Nanobody variants against a PH domain-containing protein from Chitinophaga

Target, all or part of the Chitinophaga PH domain-containing protein: MEVSSQTSDLEQINDWKAAIDAARDALRSMRSQLEQAAFTKKDDEFRAQIEHFQNQFIRQMEVADEMHHDLRQSAKKISNNGQLTVLHDDRPVEDLDTLNDRMLTFRKLYNELQKEFDAFIAF

Starting nanobody (VHH), numbered sequentially along the chain: QLQLVETGGGLVKPGGSLRLSCVVSGFRFLLAAFAWVRQAPGKELEWVSSINVFINFTYYEDSVKGRFTISTDNAKNTLYLQMSSLKPEDTAVYYCARIRIVNGEPHFDHWGQGTQVTVSS

A model of the two together, with the target as the first chain:
């Protein structure tokens, strides 16, 4: 069996887990900034924007946690068998191309939220 | 194969500016993190700046903060270091490197060959 291929796949998945961990830390930091900003103004429109971003950060964090879980499950299957393509039955175990597409989609949505937030907090 | 190639070094007078480039190939650039690391003559390697391209987040060593700017051109898989207000102390070989997290610790696992920056009258 291709031991070097399995090792390379595991390294890639671990790199992606680290990238998701960085995004989780960034979301926590932006959420902290949002919480601090919430004390600066009291009008209804500003408060509605605070609630909007709070909800978006919670949603994006849930997606990050799901991605992290799915990456962990993929790594475990590779470690346990090296040839786990036989049971193509579940969403958590996907090939590297599919995982890469999910990572790029996550990045796109995260970057859009970050850009919106940066514009909001600057005003 | 992962390759990192630095260009843009040279001789510049104090107070001057220089932009370093690092072309990255054979890797998923948008999902990665990179650093600029320098080594002055007779000195140890010193981290200068890093960028996590995945979250578009930048970090700087205190002595270069405000003078250096790390950035990327994602369409060209290229990392930049814009250096301004250069001082003789900035004289070094500058390397770009890929950052990988191993057991919670950052490591530089791939390096370019470096480009010389000399700040001198």
């Amino acid at each position: 069996m291709e031991v070097s291929s399995q090792t390379s796949d595991l390294e890639q998945i671990n790199d992606w887990k680290a990238a998701i961990d960085a995004a989780r830390d960034a979301l926590r930091s932006m959420r902290s900034q949002l919480e601090q900003a919430a004390f600066t103004k009291k009008d209804d429109e500003f408060r509605a924007q605070i609630e909007h971003f709070q909800n978006q950060f919670i949603r994006q964090m849930e997606v990050a946690d799901e991605m992290h879980h799915d990456l962990r499950q993929s790594a475990k299957k590779i470690s346990n068998n090296g040839q786990l393509t036989v049971l193509h039955d579940d969403r958590p175990v996907e090939d590297l191309d599919t995982l890469n597409d999910r990572m790029l989609t996550f990045r796109k949505l995260y970057n859009e939220l970050q850009k919106e937030f940066d514009a909001f907090i600057a005003f | 194969q992962l390759q990192l190639v630095e260009t843009g070094g040279g001789l510049v007078k104090p107070g001057g500016s220089l932009r370093l480039s690092c072309v990255v190939s054979g890797f998923r650039f948008l999902l990665a993190a990179f650093a600029w690391v320098r080594q002055a003559p007779g000195k140890e390697l010193e981290w200068v700046s890093s960028i996590n391209v995945f979250i578009n987040f930048t970090y700087y060593e205190d002595s270069v903060k405000g003078r250096f700017t790390i950035s990327t051109d994602n369409a060209k898989n290229t990392l930049y270091l814009q250096m301004s207000s250069l001082k003789p102390e900035d004289t070094a070989v500058y390397y770009c490197a890929r950052i990988r997290i191993v057991n919670g610790e950052p490591h530089f696992d791939h390096w370019g060959q470096g480009t010389q920056v000399t700040v001198s009258s």

All structures and outcomes here are computed, not measured, and real binding may differ.

Design 1. In terms of binding the target, L30R is predicted to make the binder far inferior to the baseline, which is the starting nanobody. Binder L30, in CDR1, rests against target L104 and R107 and has a backbone hydrogen bond to R107. With arginine there, the binder cannot be placed reliably on the target. A likely reason is that the replacement removes a hydrophobic partner for L104 and brings a positive charge next to R107. L30 stays.

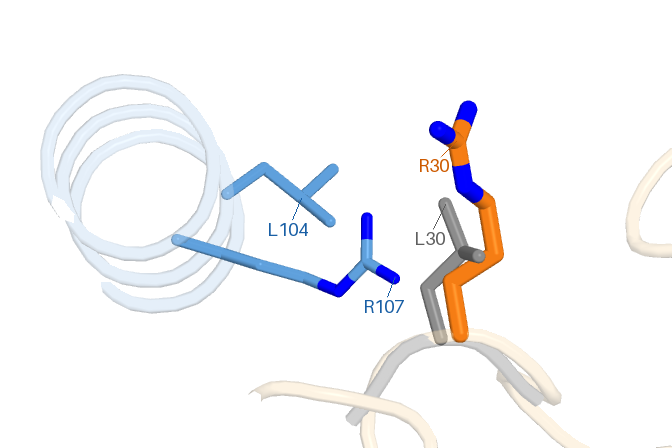
L30R overlaid on the earlier pose, with the old side chain in gray, the new one in orange and target L104 and R107 in blue. The close-ups each come from a single predicted structure, whose polar contacts are dashed; the text counts only contacts that most of the models share.

Design 2. Once F54W is made, the predicted interaction with the target is severely undermined. Binder F54, in CDR2, sits among target A19, I20, M103, F106 and R107, a mostly nonpolar patch formed by helical residues. The tryptophan variant has no dependable binding pose. Tryptophan keeps the aromatic character, so the trouble may be that its larger ring system does not fit the space. F54 is kept.

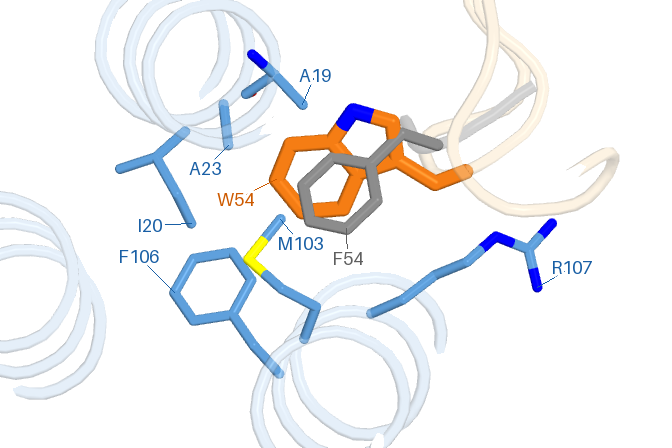
F54W overlaid on the earlier pose, with target A19, I20, M103, F106 and R107.

Design 3. L31D sends predicted affinity sharply down from the baseline. Binder L31, in CDR1, lies against the hydrophobic side chains of target W16, M103 and L104, and with aspartate the modelled complex becomes uncertain. Burying a carboxylate among such groups would cost it its water with little in return, which probably explains the loss. The replacement is dropped.

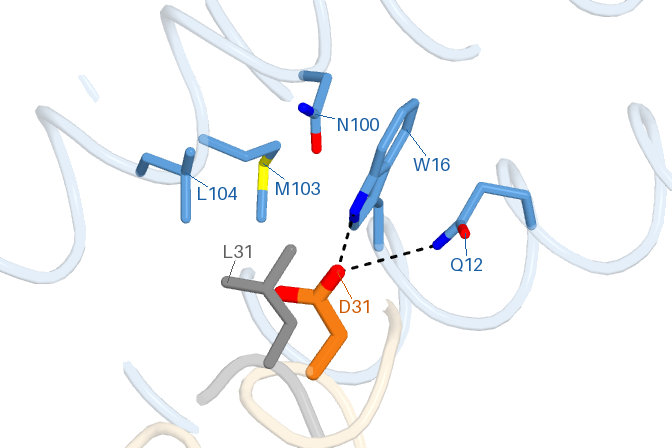
L31D with target Q12, W16, N100, M103 and L104.

Design 4. As a binder of this target, the L31K variant is expected to be inferior to the baseline. Where leucine meets target W16, M103 and L104, lysine yields no trustworthy arrangement. The decline is milder than with aspartate, perhaps because lysine has a long hydrocarbon stem, but the patch appears to disfavor charge of either sign. L31 remains.

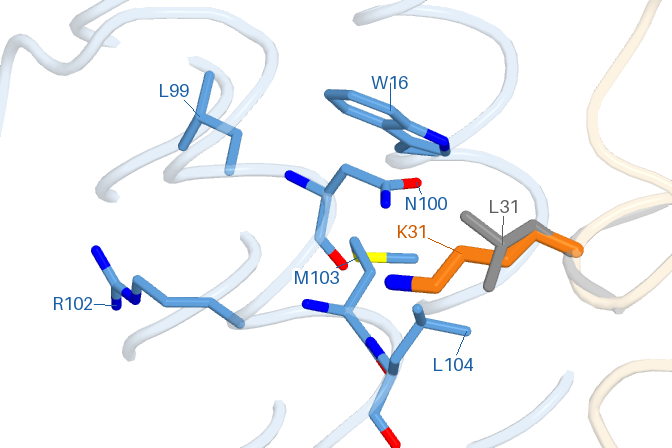
L31K overlaid on the earlier pose, with target W16, N100, M103 and L104.

Design 5. With N56Q in place, the modelled interaction is greatly weakened. Binder N56, in CDR2, only grazes target N111 and Q114, yet lengthening it by a methylene leaves the binder without a well-defined pose. Such light contacts do not explain so large an effect. The baseline is unchanged.

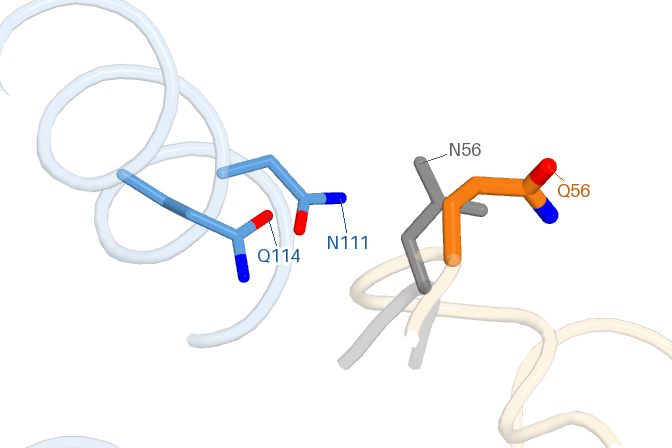
N56Q overlaid on the earlier pose, with target N111 and Q114.

Design 6. For F54G, computed affinity is far down. Glycine removes the whole ring that lies among target A19, I20, M103, F106 and R107, and no reliable complex emerges. The replacement presumably leaves this hydrophobic patch unfilled and may also loosen CDR2. It is not carried forward.

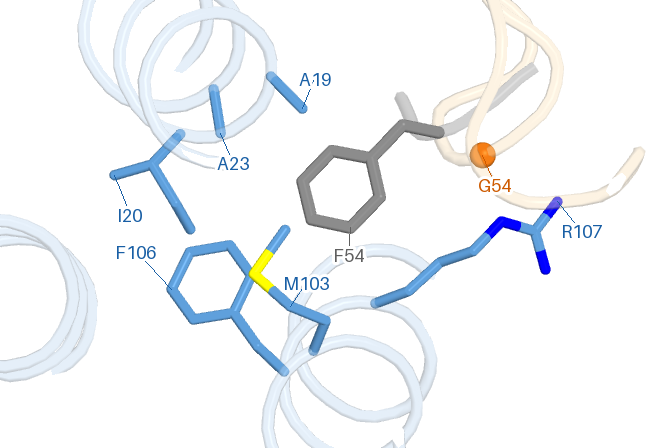
F54G overlaid on the earlier pose, with target A19, I20, M103, F106 and R107.

Design 7. In predicted binding, R28E makes the binder superior to the baseline. Binder R28, in CDR1, hydrogen bonds to target Q12 and N100 and leans on W16 and N100. Glutamate gives all of this up and rests against target L104 instead. The contacts alone do not account for the gain, although a negative charge may be more comfortable on a loop that lies near target R107. R28E joins the baseline.

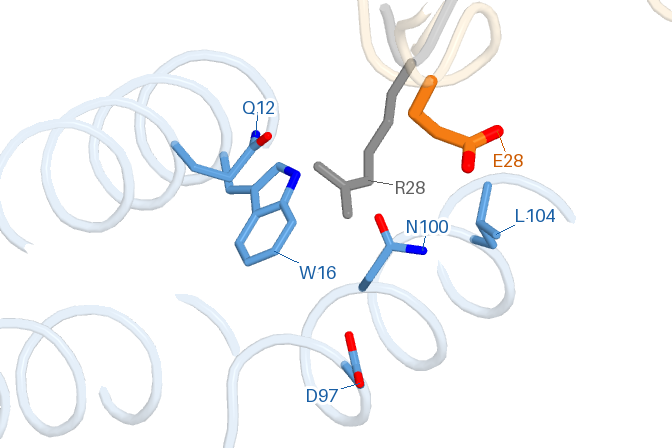
R28E with target Q12, W16, D97, N100 and L104.

Design 8. Once L31D is made in the baseline carrying E28, the predicted interaction is again badly undermined. Leucine still contacts target W16, M103 and L104 in this background, and the aspartate variant again cannot be positioned with confidence. The preference for a nonpolar side chain here seems to hold with either charge at binder position 28. L31 is retained.

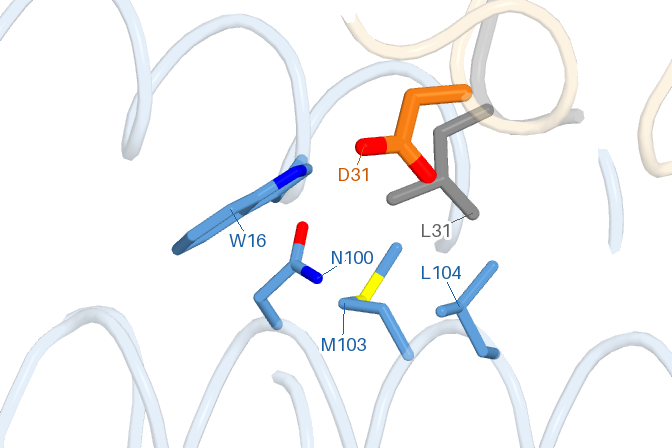
L31D overlaid on the earlier pose, with target W16, N100, M103 and L104.

Design 9. N56T moves predicted affinity up. Whereas asparagine merely brushes target N111 and Q114, threonine forms a hydrogen bond to N111. Its short, branched side chain plausibly holds a polar group at a suitable distance, which the longer asparagine and glutamine may not manage. The baseline now carries R28E and N56T.

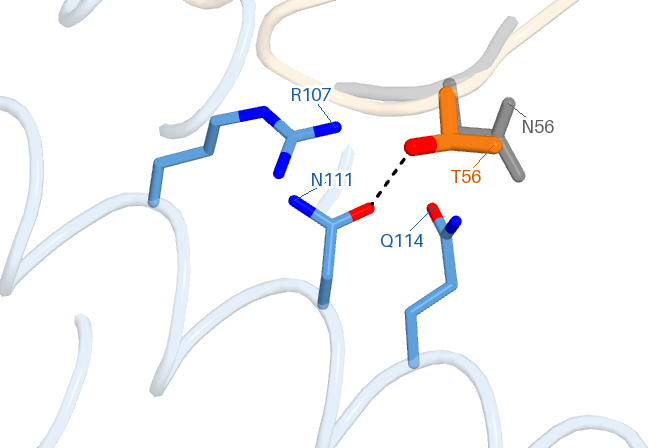
N56T with target R107, N111 and Q114.

Design 10. For binding the target, F54V is predicted to leave the binder far inferior to the baseline. Here F54 has a backbone hydrogen bond to target N111 as well as its contacts with A19, I20, M103, F106 and R107. The valine variant has no settled pose. Valine is hydrophobic but probably too small to span the patch, and together with tryptophan and glycine it suggests a site closely matched to phenylalanine. F54 stays.

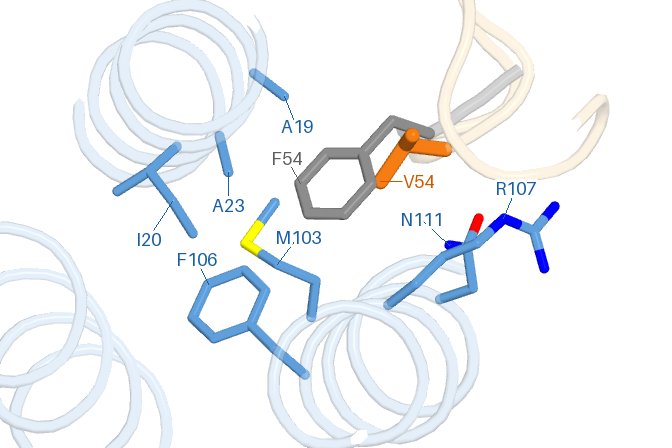
F54V overlaid on the earlier pose, with target A19, I20, M103, F106, R107 and N111.

Design 11. After L31I, the computed interaction with the target is weaker. Isoleucine keeps leucine's contact with target W16 but loses M103 and L104. Elsewhere, binder E28 comes away from target L104, and binder R100 no longer lies snugly against target D15. The two side chains are isomers, so shape is the likely cause, with leucine branching farther from the backbone and reaching across the patch. The baseline keeps leucine.

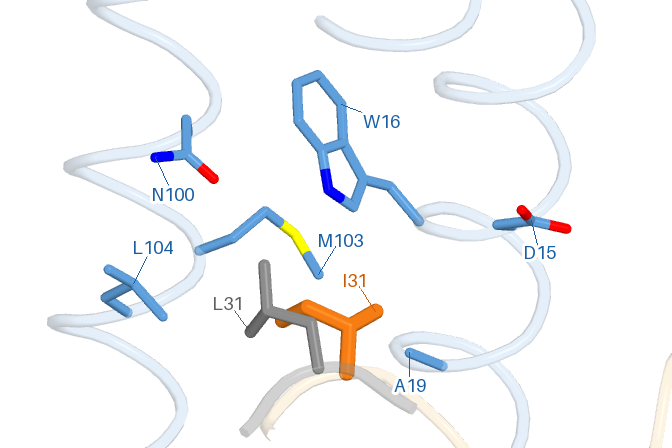
L31I with target D15, W16, M103 and L104.

Design 12. L31V brings expected affinity down. Like isoleucine, valine retains target W16 and loses M103 and L104, and the packing of binder E28 on L104 and binder R100 on D15 disappears too. A new salt bridge from binder R98 to target D15 does not make up the difference. Branching close to the backbone again seems to suit this position poorly, and the replacement is set aside.

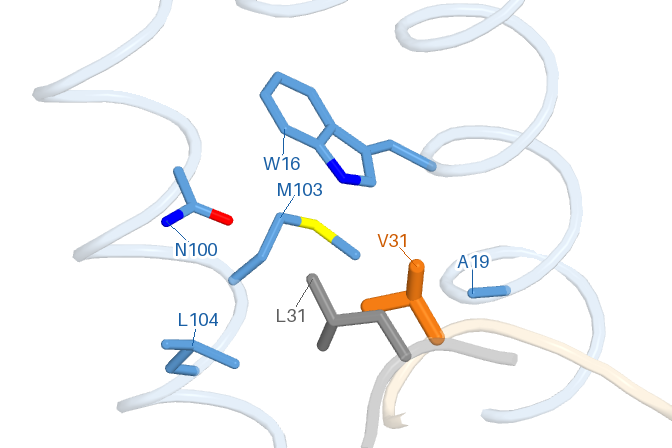
L31V with target W16, A19, M103 and L104.

Design 13. In modelled binding, R100Q makes the binder much poorer than the baseline. Binder R100, in CDR3, forms salt bridges with target E11 and D15 and also lies against D15. Glutamine, shorter and neutral, hardly reaches either. This acidic patch appears to need a positive charge with enough reach, which a polar amide cannot supply. R100 is kept.

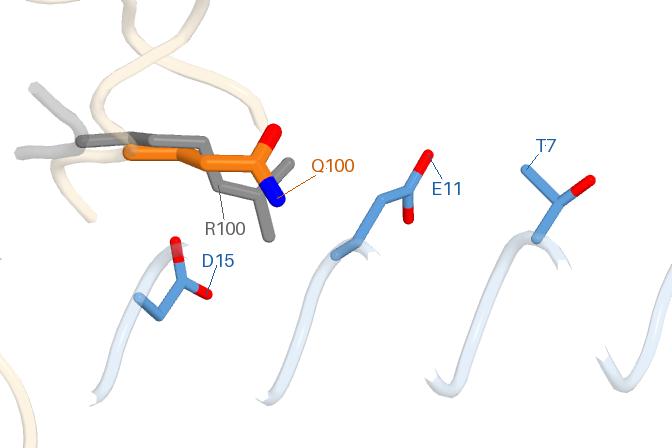
R100Q with target T7, E11 and D15.

Design 14. Once I101R is made, the predicted interaction with the target is strengthened. Binder I101, in CDR3, sits against target A18, while arginine only skims it, so direct contacts do not explain the improvement. One possibility is that added positive charge on CDR3 complements nearby target E11 and D15 at longer range. I101R enters the baseline alongside R28E and N56T.

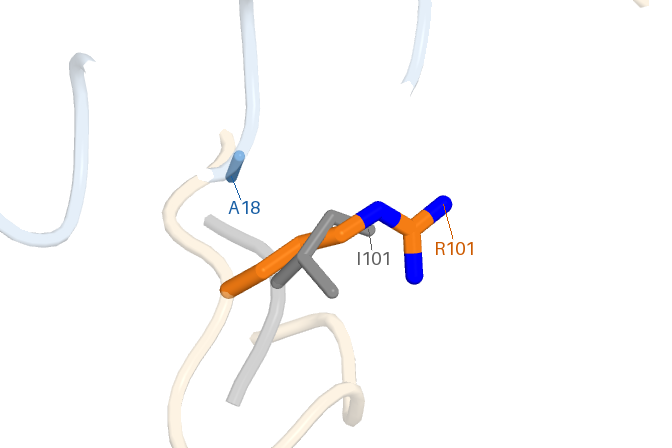
I101R with target A18.

Design 15. With L30Y, predicted affinity is down. Tyrosine keeps leucine's packing against target L104 and R107 and adds hydrogen bonds to W16 and N100. Position 30 loses its backbone hydrogen bond to R107, while binder F54 gains one. However, binder E28 loses target L104, and binder L31 loses M103 and L104. The larger ring seems to displace its neighbors, at a cost the new hydrogen bonds do not repay. L30 remains.

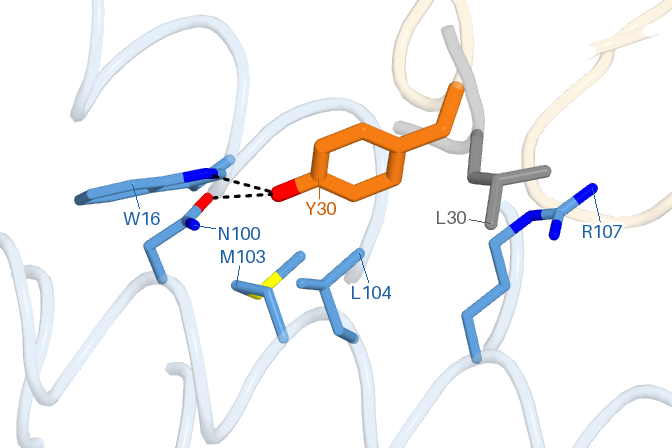
L30Y with target W16, N100, M103, L104 and R107.

Design 16. In terms of binding the target, I55V is expected to make the binder inferior to the baseline. At this CDR2 position, both residues contact target A22, A23 and Y110 and have a backbone hydrogen bond to Q114. The variant even adds a contact between binder F57 and target A26. The contacts thus give no clear reason for the decline, though valine, a carbon smaller, may fill the space less fully. I55 stays.

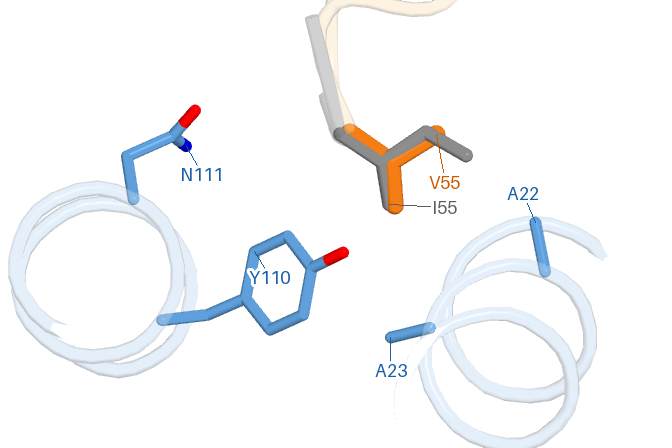
I55V with target A22, A23, Y110 and N111.

The best variant overall is design 14, which carries R28E, N56T and I101R. Its interface is modelled with confidence, and it is predicted to bind far better than the starting nanobody.

Final sequence: QLQLVETGGGLVKPGGSLRLSCVVSGFEFLLAAFAWVRQAPGKELEWVSSINVFITFTYYEDSVKGRFTISTDNAKNTLYLQMSSLKPEDTAVYYCARIRRVNGEPHFDHWGQGTQVTVSS

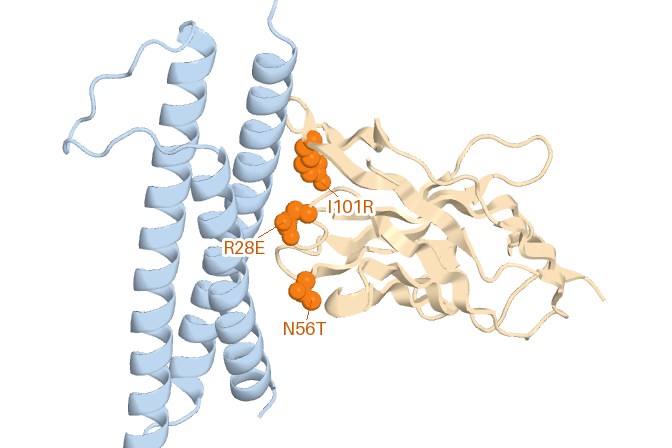
The whole final complex, with the target in pale blue, the binder in pale orange and the side chains from R28E, N56T and I101R as orange spheres.

Against this helical surface, the predictions favor a closely fitted hydrophobic center. Binder F54 covers the patch around target I20, M103 and F106. Binder L31 spans target W16, M103 and L104, with binder L30 beside it on L104 and R107. At binder position 55, isoleucine is preferred to valine against target A22, A23 and Y110.

Around that center, the predictions favor arginine at binder position 100 to pair with target E11 and D15, and threonine at 56 to hydrogen bond with target N111. Glutamate at binder position 28 and arginine at 101 are also favored, for less certain reasons.

The predictions argue against charged residues or branching near the backbone at binder position 31, arginine or tyrosine at 30, larger or smaller side chains at 54, and glutamine at 56 or 100. They also suggest that extra hydrogen bonds or salt bridges are a poor trade when they come at the expense of packing against target M103 and L104.